User: The target is a bacterial HicB-like antitoxin domain-containing protein.

Target sequence: MSVAYYIVLNHEDPGFETFVNGKAIAHALEDLDALCEQEGLPKLESFLGQSLEELAELLDEEIDIPEDEDPGPQWFEPTEGLALVDALIAALQKQPGVLNAAEFPTTEDVLEDLTEYKSVLTAAEKIGAKWHLSLDL

Starting nanobody, numbered sequentially rather than by an antibody scheme: QVQLQESGGGLVQAGGSLRLSCTTSGFTSNILSMSWFRQAPGEEREFVGRIFVIRDAAIYADSVKGRFTISRDNAKNTFYLQMNSLKTEDTAVYYCAALEVGRIEEYWGQGTQVTVSS

This is the structural model for those sequences.
């Protein structure tokens, strides 16, 4: 299974497509984190908001988490995500060679994923939804 | 090169306390989770507890809940396992294991021996 980062909204039926690829971003994460540190930006994984139960299930652990010990999903405003996405797009356009992969993901692959994120988060803002990133292994 | 190094193990009397450290180096992305496992001679490796770093929240095995606490010091790149009210059943080699964001396999330390005498 490939690693991917996808968007979850606190709105089950938002009226628009929420699917994002997220694979290029996930494969480029080390380079993107380095870029974030260089630019003084928060890292993408700071928007991961899965519950402890979801994270435990992802790690294939058979550990029950009591409901009262799990803080549940953490939700963020779309504008927080849009600010980071826009900054990353701008930084990658200025420094297209910063990604260290020879084949995949290319800068264009990552920009395509970020553009998809921007589209979903823009639509989420318009309806007043909140969001978080979710990691799939 | 990613490295995890446990320290702080030793001999302690039952009812006592001990703090283990897991010092990390070489990670380029954030750590998703840091786990503690233990293995007594002739037994299978047993889960002790896990901190989900991105959520700053920890879970524990029933056998240690209320007695053990996981914490971290980001400035020192170190995770801790505080072990209180130790029992002879807690005698084992303790390992830390880290999952880096974007990876599917955990990195493991070499282990530190904890011996609880009656």

Every structure and change in binding here is predicted rather than measured. After N30S and I59R, how well does this nanobody bind?

Reply: It is predicted to bind less well, so the start remains the incumbent. Binder N30 in CDR1 rests against target E45, and binder I59 in CDR2 against target I63 and I65. The variant cannot be placed reliably on the target, so its new contacts are unknown.

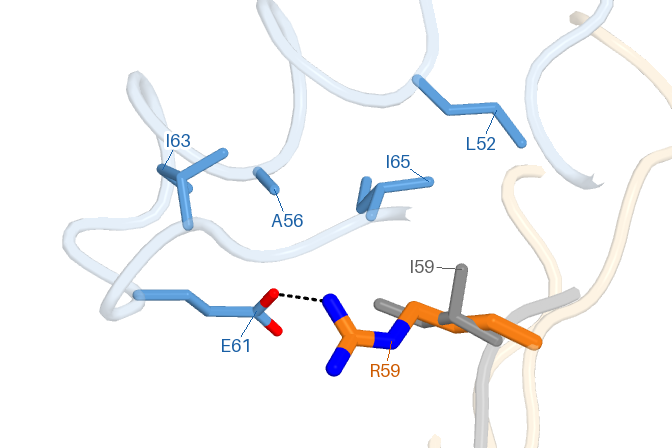
I59R near target E61, I63 and I65, with the old side chain gray, the new one orange and target residues blue. Throughout, dashed lines are the polar contacts of just the one model drawn; the text goes by what most predictions agree on, which may be fewer bonds.

User: True or false: with F52Y and G102T, the nanobody no longer binds as well as the incumbent.

Reply: False; predicted binding improves, and both edits carry forward. In CDR2, binder Y52 keeps the phenylalanine's contacts with target L52 and L55 and adds a hydrogen bond to target E61. Binder T102 in CDR3 only grazes the target, as the glycine does. Tyrosine seems the likelier contributor, though this variant cannot separate them.

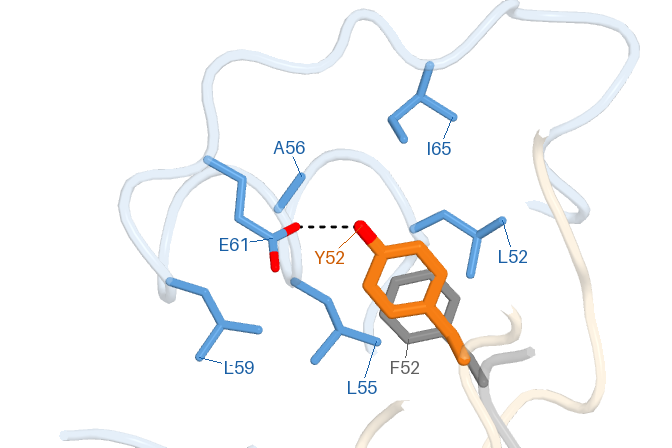
F52Y beside target L52, L55 and E61.

User: How does binding shift, if at all, with I54P and A57I?

Reply: Predicted binding hardly shifts, and the incumbent stays. In CDR2, proline keeps contact with target L48 but loses target L55, while isoleucine meets the same target L52 and P71 as alanine. These nonpolar patches appear to accept either pair.

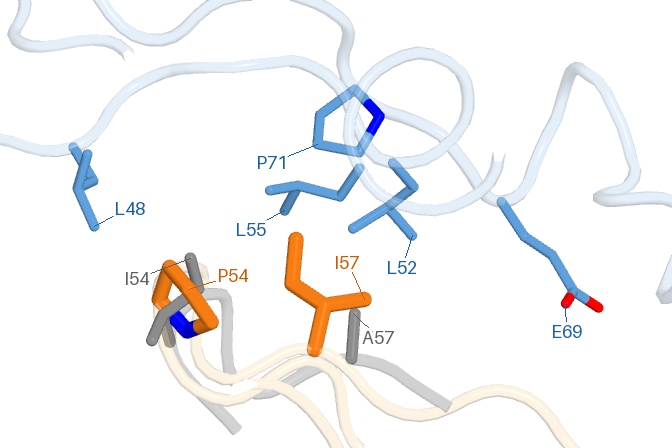
A57I and I54P with target L48, L52, L55 and P71.

User: After V101W and R103Y, how well does it bind?

Reply: About as well as before, by prediction, so neither CDR3 edit is kept. Tryptophan retains valine's contact with target L135, reaches target L29 and E45, and hydrogen-bonds to target Y5. Binder position 103 scarcely engages either way. Binder N30 loses its hydrogen bond to target E45, which may offset the gains.

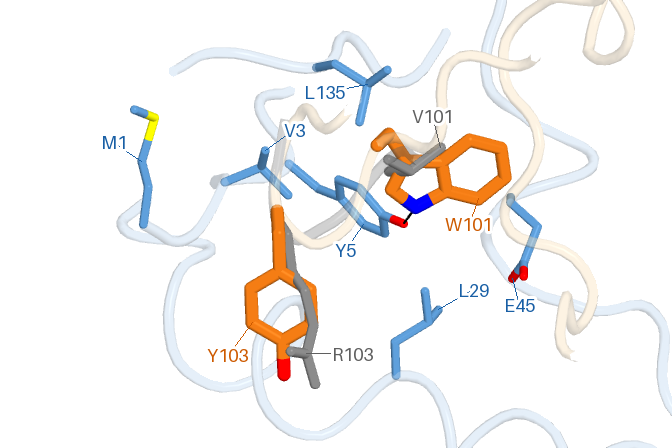
V101W and R103Y among target M1, Y5, L29, E45 and L135.

User: True or false: with R50K, R55H, I59N and V101K, it no longer matches the incumbent.

Reply: True, predicted binding weakens, and the edits are dropped. Binder K50 preserves the salt bridge to target E61, while binder K101 trades target L135 for a salt bridge to target E45. Binder R55 hydrogen-bonds to the target backbone at G49, Q50 and G72; histidine bonds at Q50 and L52 instead. Binder N59 adds bonds to the target backbone. The new polar contacts may not repay the cost of shedding water, but no single edit can be blamed.

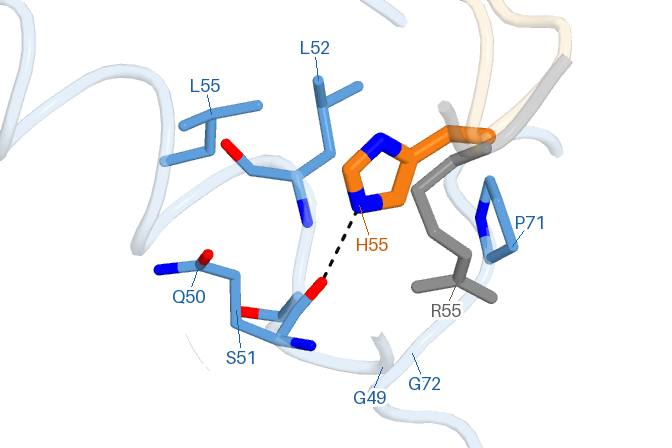
R55H with target G49, Q50, L52 and G72.

User: How does binding shift, if at all, with I54P and I59R?

Reply: It shifts downward in the prediction, and the incumbent holds. Proline again gives up target L55. Arginine still lies against target I63 and I65, but brings a charge to that greasy patch. Since I54P is tolerated alongside A57I, suspicion falls on I59R.

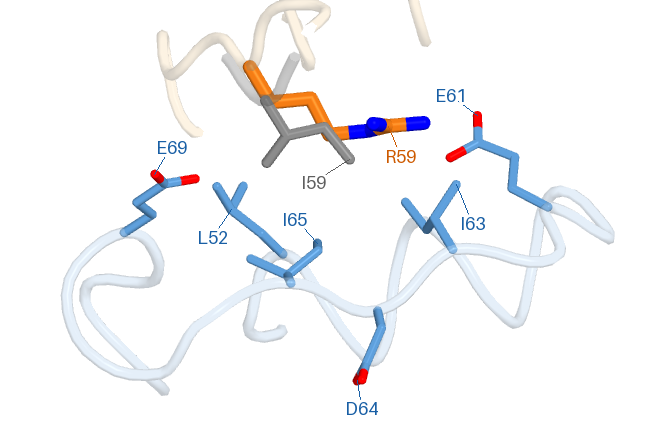
I59R near target I63 and I65.

User: After M34L, A57I, I59R and I104L, how well does it bind?

Reply: Less well, the prediction says, so none is kept. Binder position 34 makes no lasting contact with either side chain, I57 retains target L52 and P71, and binder L104 adds target L135 to L137. Binder R59 gains a salt bridge to target E61 but leaves target I63, possibly a poor exchange.

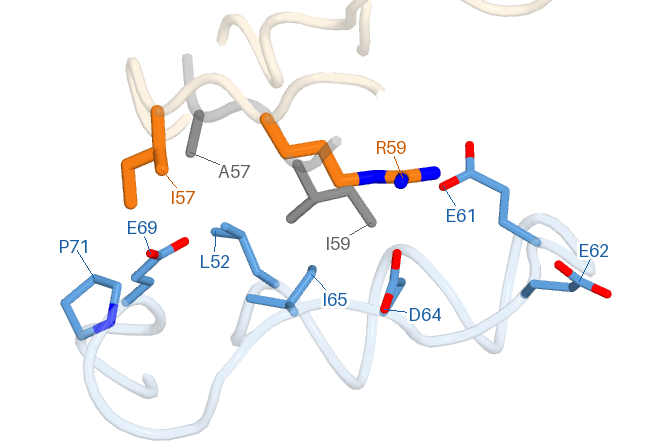
I59R and A57I with target L52, E61, I65 and P71.

User: True or false: with I54P, A57I, I59R and L99F, it no longer binds as well as the incumbent.

Reply: False; it is predicted to bind better, and all four edits enter the incumbent. In CDR3, binder F99 keeps leucine's contact with target L59 and also reaches target L137. Binder R59 forms a salt bridge to target E61 while touching target I63 and I65. The three CDR2 edits bring no gain in earlier combinations, which suggests the larger nonpolar ring helps, although L99F is not isolated.

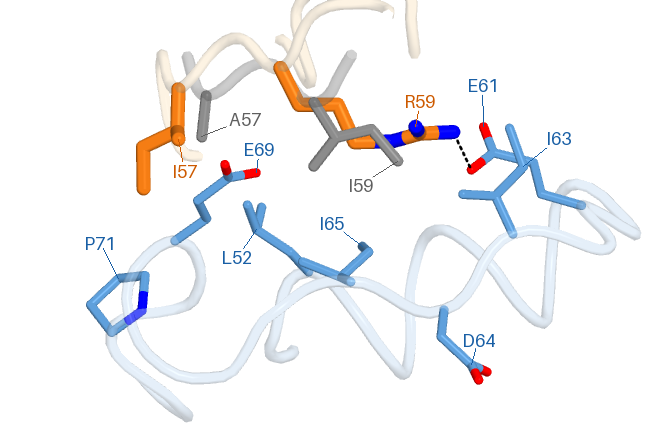
I59R and A57I beside target L52, E61, I63, I65 and P71.

User: Can you tell me how binding shifts, if at all, with F27G?

Reply: Predicted binding shifts upward, making this the incumbent. Both residues only brush target E30, but their CDR1 neighbours gain contacts: binder T28 and S29 form backbone hydrogen bonds with target E30, and S29 settles against target L29. Glycine's flexibility may let the loop fit this helix more closely.

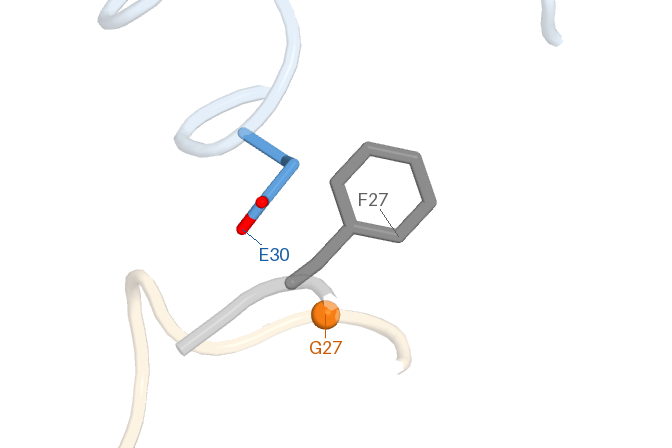
F27G next to target E30.

User: After S33H and F99K, how well does it bind?

Reply: Far less well, by prediction, and the incumbent stands. Binder position 33 in CDR1 exchanges packing against target L59 for a hydrogen bond to target E61. Binder K99 keeps target L59 but loses L137, and binder T28 and N30 lose hydrogen bonds. Lysine's charge probably suits those leucines poorly, though either edit could contribute.

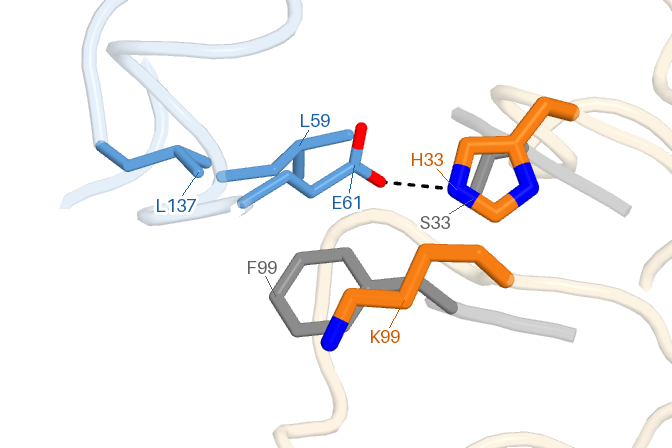
F99K and S33H with target L59, E61 and L137.

User: True or false: with P54V, it no longer matches the incumbent.

Reply: True, computed binding is weaker, so proline stays. Both residues touch target L48 and L55, so the direct contacts do not explain it. Binder N30, S33 and Y52 each lose a contact, hinting that proline's rigidity supports the surrounding fit.

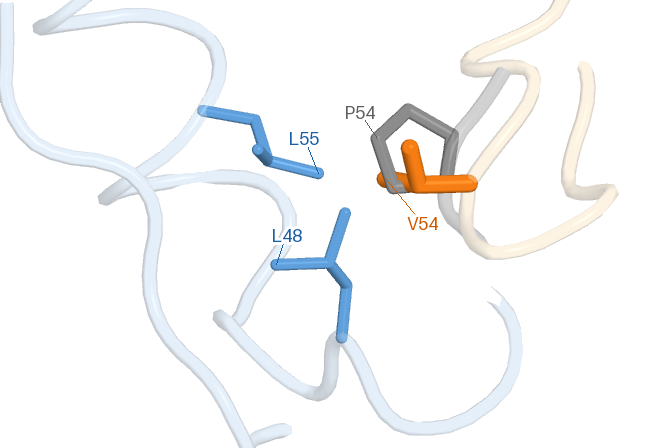
P54V against target L48 and L55.

User: How does binding shift, if at all, with S33R?

Reply: It is predicted to shift downward, so serine stays. Arginine keeps contact with target L59 and adds a salt bridge to target E61. However, binder N30 loses its bond to the backbone of target A26, and binder Y52 loses target A56. Histidine also features in a weaker variant, so bulk here may unsettle neighbouring contacts.

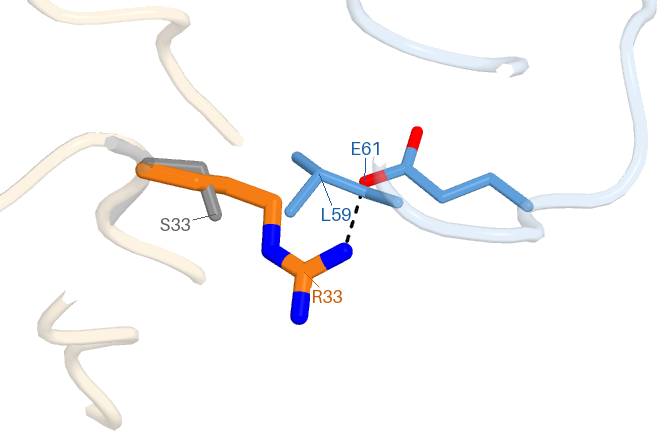
S33R beside target L59 and E61.

User: After R59I, how well does it bind?

Reply: Better than before, by prediction, and the restored isoleucine joins the incumbent. Either side chain touches target I65, but binder Y52 now reaches it too. This single edit supports the inference that the patch prefers a compact hydrophobe, and that the earlier gain comes despite I59R.

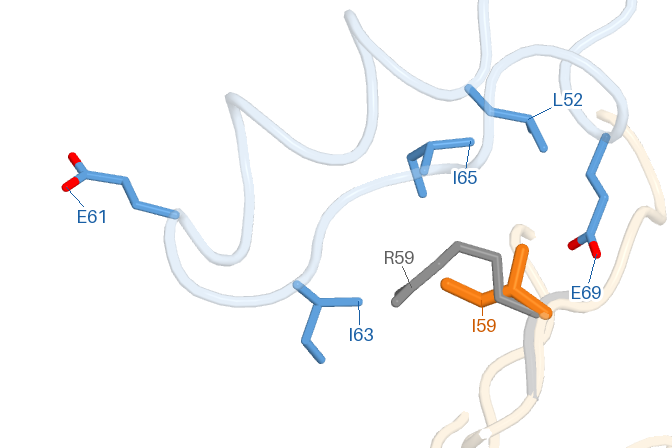
R59I near target I63 and I65.

User: True or false: with I57P, it no longer binds as well as the incumbent.

Reply: True, predicted binding falls sharply, and isoleucine stays. Proline holds target L52 but loses target P71, while binder N30, L32 and Y52 also lose contacts. Alanine and isoleucine both reach P71, so the trouble may be proline's constrained backbone more than its size.

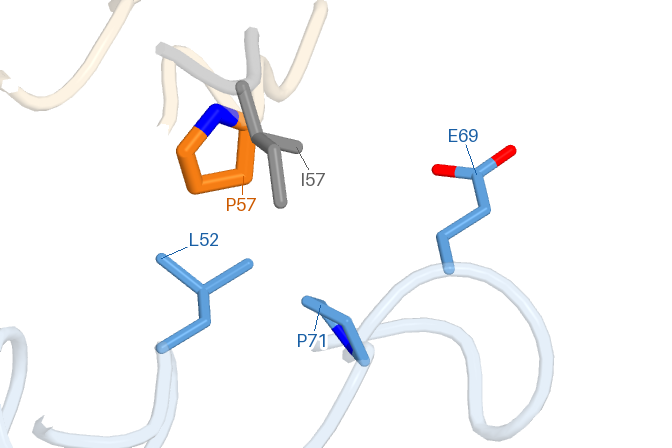
I57P with target L52 and P71.

User: How does binding shift, if at all, with Y52E, P54Y, R55Y and I57W?

Reply: It shifts far downward in the prediction, leaving the incumbent unchanged. No dependable bound structure emerges, so any explanation is tentative. The edits put a charge where binder Y52 meets target leucines, remove the arginine that bonds to the target backbone, and add bulky rings to CDR2.

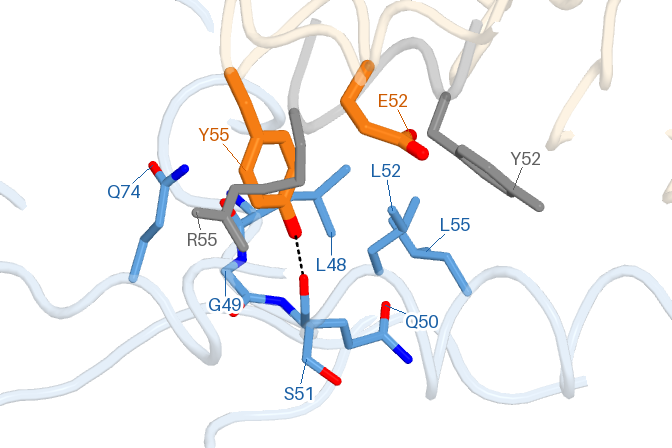
R55Y and Y52E near target G49, Q50, L52 and L55.

User: After R55N, how well does it bind?

Reply: It is predicted to bind far less well, so arginine stays. Asparagine retains the bond to target Q50's backbone and contact with target L52, but loses the bonds to target G49 and G72. It appears too short to bridge these separate stretches of backbone.

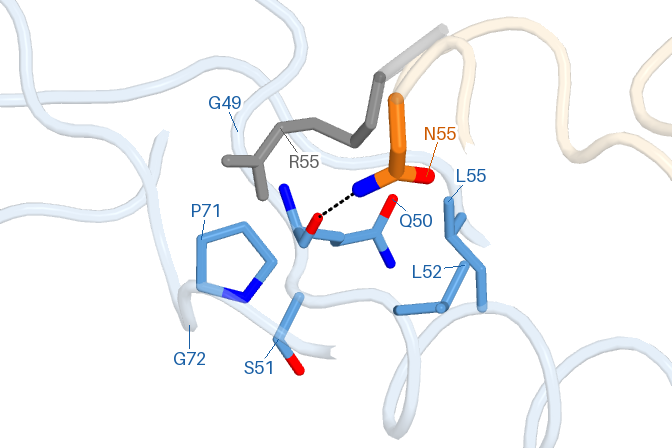
R55N among target G49, Q50, L52 and G72.

User: True or false: with Y52I, it no longer matches the incumbent.

Reply: True, modelled binding is weaker, and tyrosine stays. Its ring spans target L52, L55, A56, L59 and I65, whereas isoleucine reaches only L52 and L55. This surface seems to need breadth as well as nonpolar character.

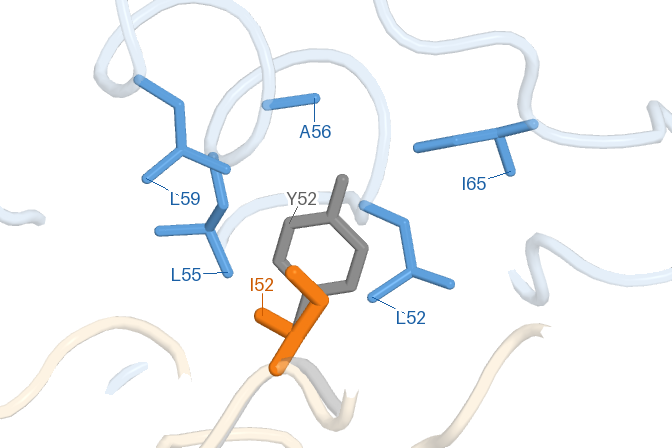
Y52I against target L52, L55, A56, L59 and I65.

User: Which design is best overall, and what does this target want from a binder?

Reply: The best carries F27G, F52Y, I54P, A57I, L99F and G102T, and is predicted to bind far better than the start.

Its sequence: QVQLQESGGGLVQAGGSLRLSCTTSGGTSNILSMSWFRQAPGEEREFVGRIYVPRDIAIYADSVKGRFTISRDNAKNTFYLQMNSLKTEDTAVYYCAAFEVTRIEEYWGQGTQVTVSS

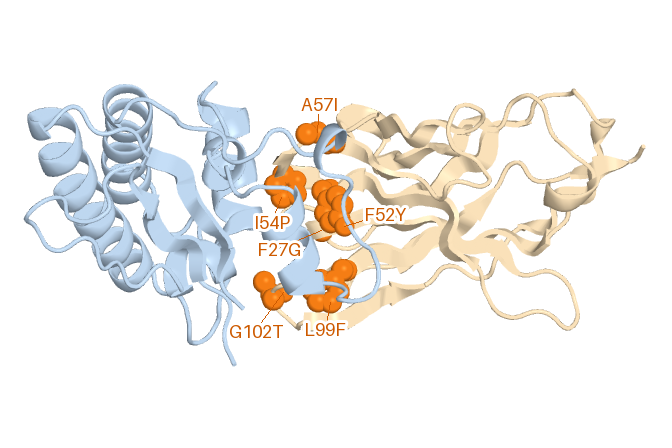
The final complex, with the target pale blue, the binder pale orange and side chains that differ from the start as orange spheres.

The predictions favor a CDR2 that covers the target's leucine-rich surface and grips the adjacent backbone. On the binder, that means a broad aromatic at 52, arginine at 55, proline over valine at 54, and isoleucine over arginine at 59. Either alanine or isoleucine appears acceptable at 57.

In CDR3, they favor a nonpolar residue at 99, probably phenylalanine, against target L59, while binder V101 suffices against target V3, L135 and L137. In CDR1, they favor glycine at 27 and a small residue at 33, with binder T28, S29 and N30 hydrogen-bonding to the helix around target E30.

They disfavor shortening binder R55, proline at 57, bulk at 33 and charges on the nonpolar patches. Although the target is acidic, an added salt bridge does not reliably improve predicted binding.